The binder covers a patch of a bacterial FkbM family methyltransferase made up of an exposed strand, a helix face mixing greasy and basic side chains, and a cluster of acidic loop residues. All structures and binding changes here come from a model's assessment of each variant's interface; none is measured.

Target: MSLRKLIEQLTGTRIYRSLPRGIDFAQDIANSLPTYRTDIVFDIGANVGQSSRLYLVKFPNAHIYCFEPVSDTFRRLQDKLQSNERVDCYRLAFGSSKSTGRMVLQGSSNKMFFLLDPSKESPANNNVPTESVDIVTVDGFCHTNGIDRINFLKIDTEGGDLDVLKGAVNMLAEQKIDFVQVEAGMNPSNRRHVPLESLKEFLESQRYFLFGIYEQVNEWPTRAPHLRRTNPVFVSQTLIERNRMSTDSNA

Starting 67-residue minibinder: GIKIPVDKLKSGTIVIIIDFYDDDGKLTLTILIRLKPDGTIIIDLLFKDKDGNVVNAIYIIKPGENR

## Trial 1: P5->T/D7->A/L9->F

On the binder's first strand, P5 lies against target R53, D7 and L9 touch Q50, and D7 forms salt bridges with R53 and K80. Replacing all three is predicted to be severely damaging. No reliable pose emerges, so blaming the lost charge is only a guess.

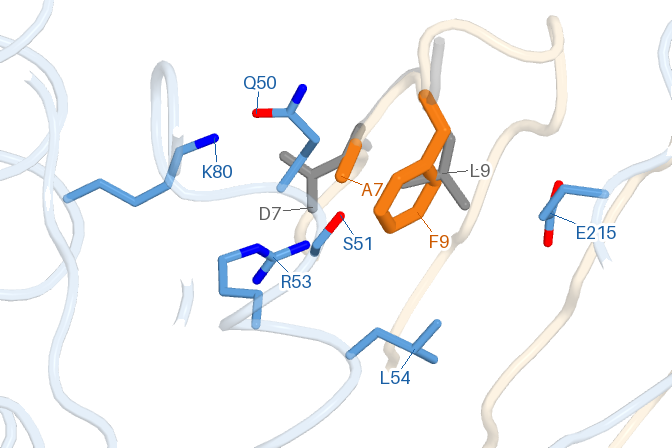
L9->F and D7->A overlaid on the earlier pose near target Q50, R53 and K80, with old side chains gray, new ones orange and target residues blue. In every panel, a dashed line is a polar contact in that particular model; the text follows the consensus of the predictions, so the two can differ.

## Trial 2: P5->F/L9->H/Y59->F

Binder P5 and L9 meet target R53 and Q50, while fifth-strand Y59 rests on R17. This variant is predicted to bind better and becomes the working design. F5 and H9 keep the same partners, and F59 only grazes target Y16. The first-strand rings may cover those long side chains better, though no change is isolated.

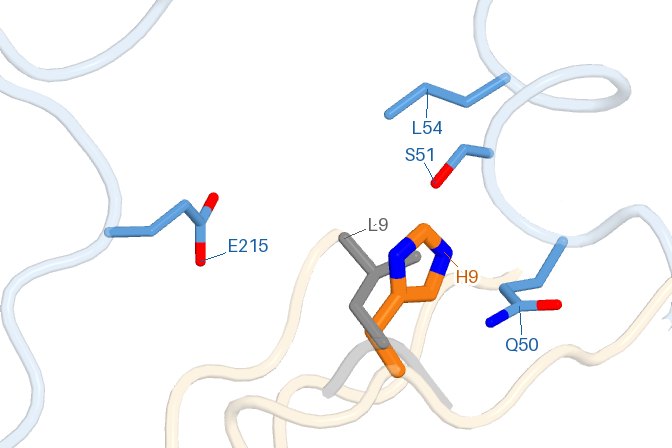
L9->H beside target Q50, S51 and L54.

## Trial 3: S11->D/K36->S/I58->L

Binder loop residue S11 hydrogen-bonds to target E215, third-strand K36 brushes I23 and E215, and fifth-strand I58 contacts L19 and Q27. The changes are expected to hurt badly. The pose is uncertain, but an aspartate beside E215 could be repelled.

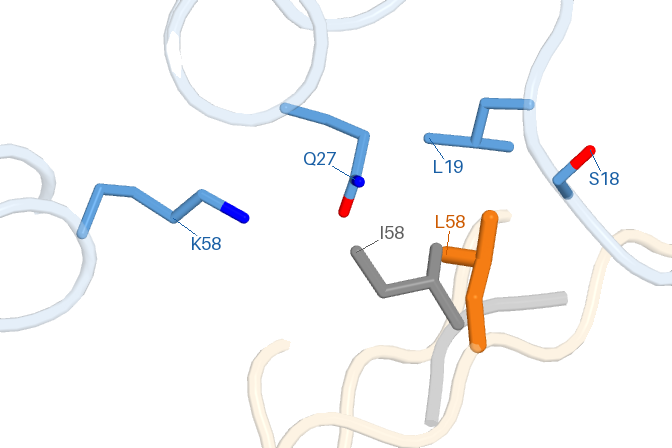
I58->L overlaid on the earlier pose near target L19 and Q27.

## Trial 4: D7->W/K62->W

Binder D7 pairs with target R53 and K80, and K62 skims the exposed strand. Two tryptophans are predicted to be deleterious. W62 hydrogen-bonds to the target backbone at T11, while W7 lies against Q50 and R53 without salt bridges, a plausible cost.

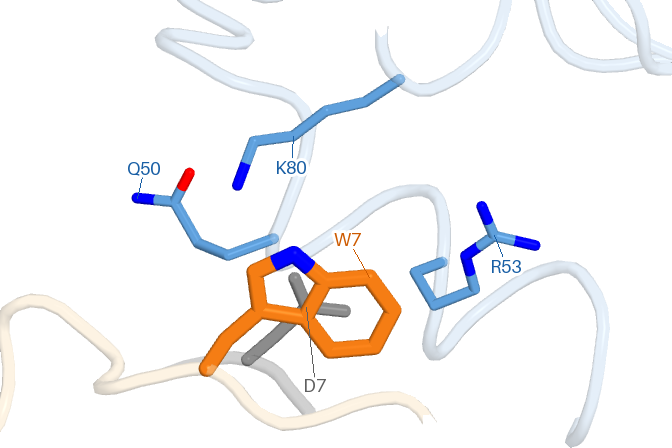
D7->W among target Q50, R53 and K80.

## Trial 5: K26->R/I60->L

Binder K26 sits in a loop with no lasting target contact; fifth-strand I60 touches target Y16 and L19. The pair is predicted to be beneficial and is carried forward. L60 adds contact with target P20 and a backbone hydrogen bond to Y16. Since R26 still has no steady partner, improved strand pairing seems the likelier cause.

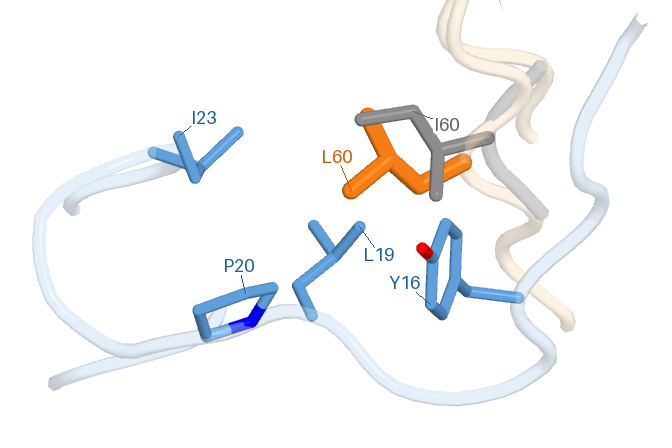
I60->L with target Y16, L19 and P20.

## Trial 6: V15->Y

V15, on the binder's second strand, just reaches target L54. With tyrosine, the design is predicted to bind much worse. The ring settles on L54, and binder L32 loses contact with target K58. Crowding is possible, but the contacts hardly explain so large an effect.

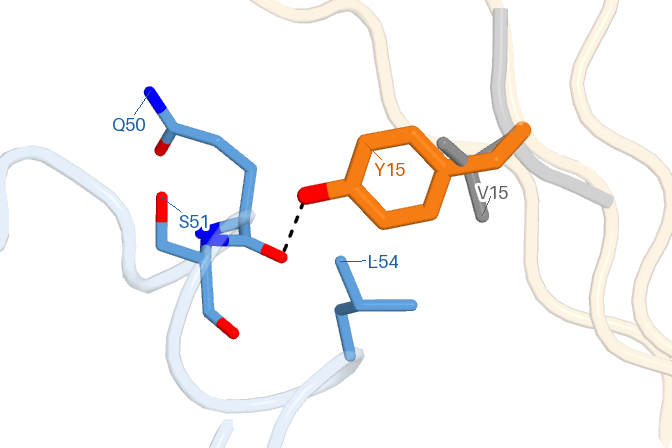
V15->Y near target Q50, S51 and L54.

## Trial 7: D44->S

On the binder's fourth strand, D44 bridges to target K58 but sits near the like-charged D24. Serine is expected to hurt. It holds no steady contact, suggesting that in this pose the attraction outweighs the repulsion.

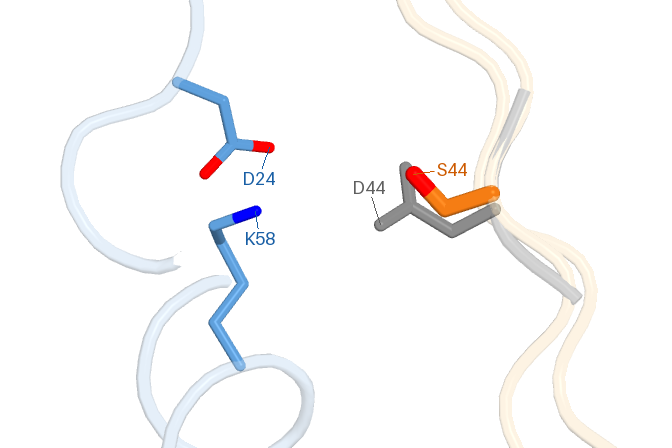
D44->S beside target D24 and K58.

## Trial 8: D7->Q/D44->W/K62->Q

Binder D7 and D44 form salt bridges with target R53, K80 and K58, while K62 pairs with R14's backbone and touches Y16. The combination is predicted to be strongly deleterious. The pose shifts: Q7 bonds to target Q50's backbone, W44 meets L19, D24, Q27 and K58, and Q62 makes only glancing contact. Removing both acids may cost more than the new packing returns.

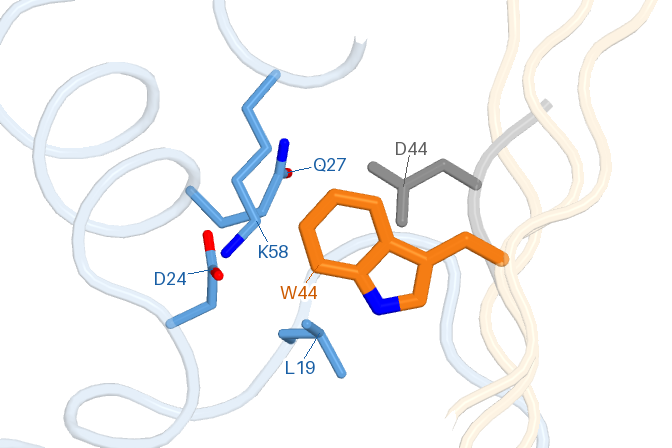
D44->W among target L19, D24, Q27 and K58.

## Trial 9: A57->P

A57, in the loop before the binder's fifth strand, has no stable target partner. Proline is predicted to be advantageous and joins the working design. It only brushes target Y16 and R17, but the binder moves: F59 gains a backbone hydrogen bond to Y16 and contacts with Y16 and S18. Binder D44 loses its bridge to K58, and L32 leaves V57 and K58. Proline's restricted backbone may favor the new strand pairing enough to compensate.

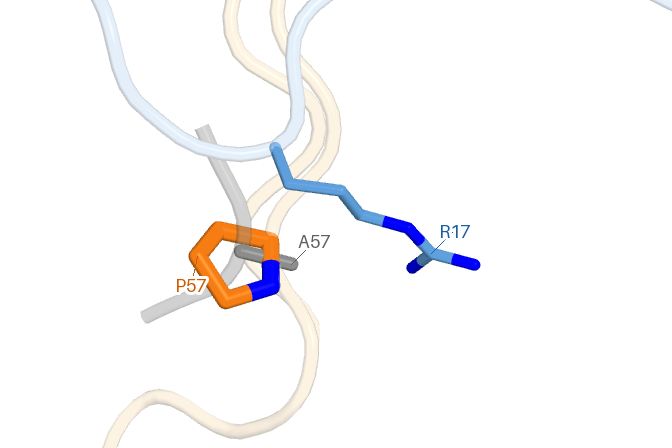
A57->P near target R17.

## Trial 10: S11->R/P57->N

Both binder loop residues make light contact, S11 with target E215 and R229, and P57 with Y16 and R17. Predicted binding is far worse. R11 bridges to target E183 and bonds to N231 but approaches the positive R229, while N57 bonds to Q27. Repulsion or the loss of proline's stiffness could outweigh these gains.

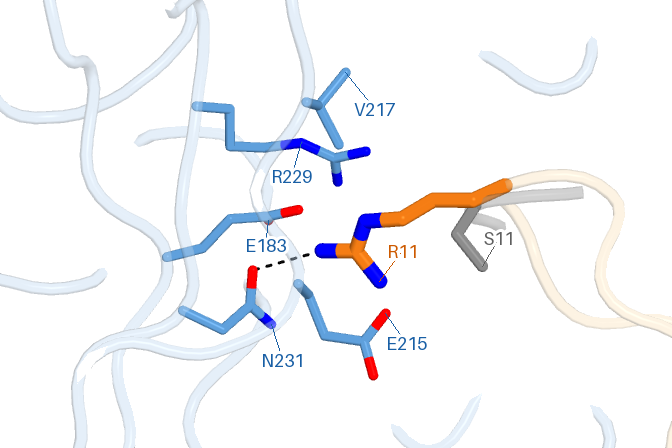
S11->R among target E183, E215, R229 and N231.

## Trial 11: K8->W

First-strand K8 of the binder grazes target Q50. Tryptophan is predicted to be neutral and is not kept. It makes equally slight contact, so its bulk probably goes unused.

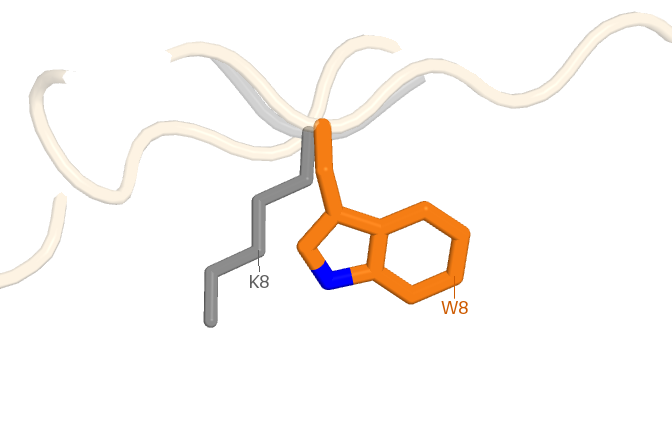
K8->W, with no target residue close enough to draw.

## Trial 12: F5->Q/I58->S/F59->V

Binder F5 rests on target R53, I58 skims the exposed strand, and F59 covers Y16 through L19 plus Q27. These changes are predicted to be damaging. Q5 and S58 hydrogen-bond to target R53 and Q27 respectively, but V59 makes little contact, and binder positions 59 and 61 lose their backbone bonds. The large ring at 59 may anchor that pairing.

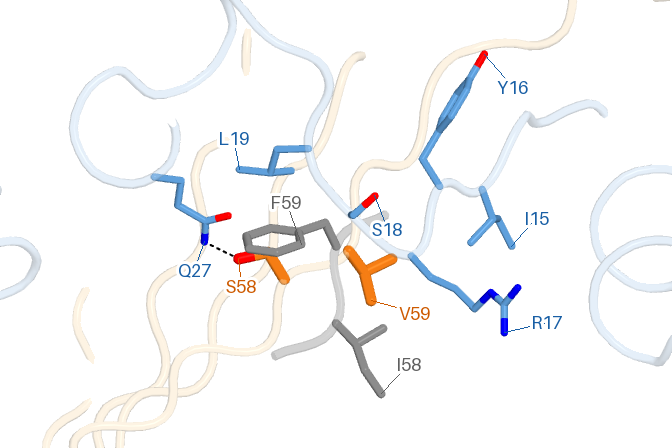
F59->V and I58->S along target I15 through L19 and Q27.

## Trial 13: D7->Y

Binder D7 touches target Q50 and bridges to R53 and K80. Tyrosine alone is expected to hurt. It contacts all three plus G49, but is uncharged, suggesting that packing cannot replace the salt bridges.

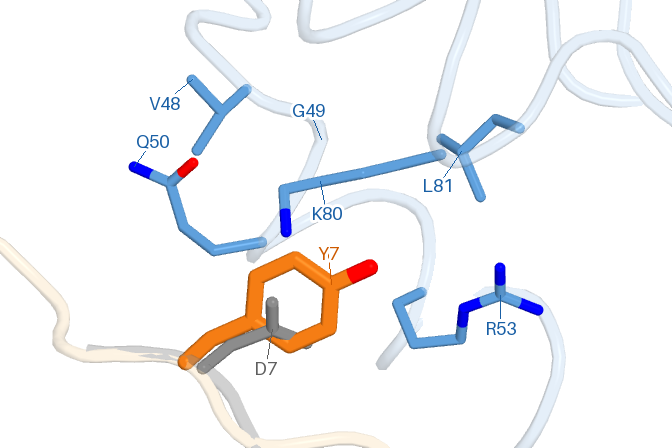
D7->Y beside target G49, Q50, R53 and K80.

## Trial 14: D7->E/L32->W

Binder D7 holds those same bridges, and third-strand L32 sits on target L54. The variant is predicted to bind far worse. E7 keeps both bridges and W32 reaches target K58, but binder H9 loses its bond to Q50's backbone, and I17 trades V57 for L54. Either larger side chain might disturb the fit along the helix.

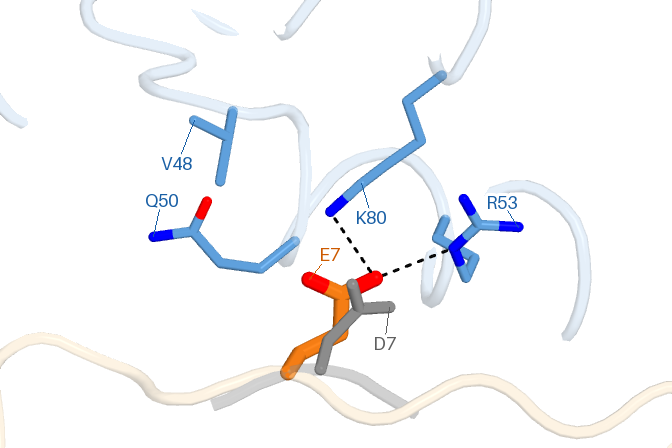
D7->E near target Q50, R53 and K80.

## Trial 15: F5->Y/I58->V

Binder F5 lies on target R53, and I58 lightly touches I15 through R17. The changes are predicted to be tolerated without gain, so the working design stands. Both substitutions are conservative and leave similar contacts, which probably explains the result.

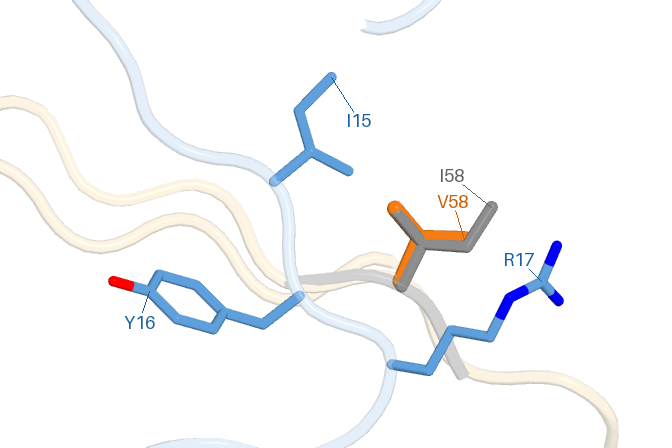
I58->V beside target I15, Y16 and R17.

## What the target wants

The best design carries P5->F/L9->H/K26->R/A57->P/Y59->F/I60->L and is predicted to bind far better than the start, with a confidently modelled interface.

Final sequence: GIKIFVDKHKSGTIVIIIDFYDDDGRLTLTILIRLKPDGTIIIDLLFKDKDGNVVNPIFLIKPGENR

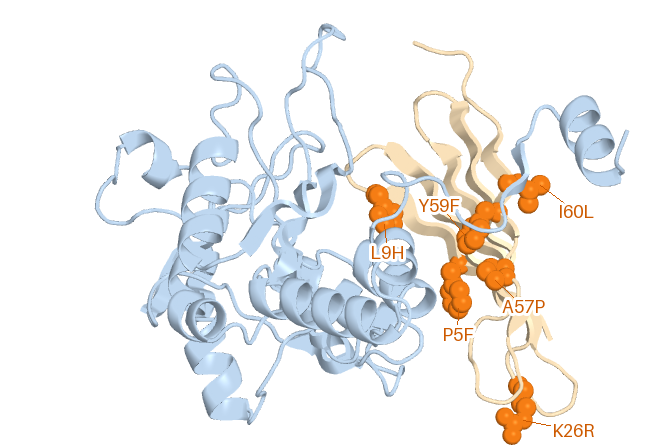
The final complex, with the target pale blue, the binder pale orange and changed side chains as orange spheres.

Along the target's exposed strand, the predictions favor backbone pairing from binder F59 and I61 to Y16 and R14, with proline at 57, a ring at 59 and leucine at 60. Of the retained changes, only the proline is tested alone.

Against the target's helix, they favor aspartate at binder position 7 for R53 and nearby K80, an aromatic at 5 over R53, and histidine at 9 against Q50. Modestly sized binder I17, T30 and L32 cover target L54 and V57. Binder K10 pairs with target D156, E158 and E183, and binder R34 with D24, although neither position is varied.

The predictions disfavor removing the charge at 7, placing tyrosine at 15 and, at least in the earlier pose, losing the acid at 44. Charged residues at 11 and tryptophan at 32 also look risky, though they appear only alongside other changes.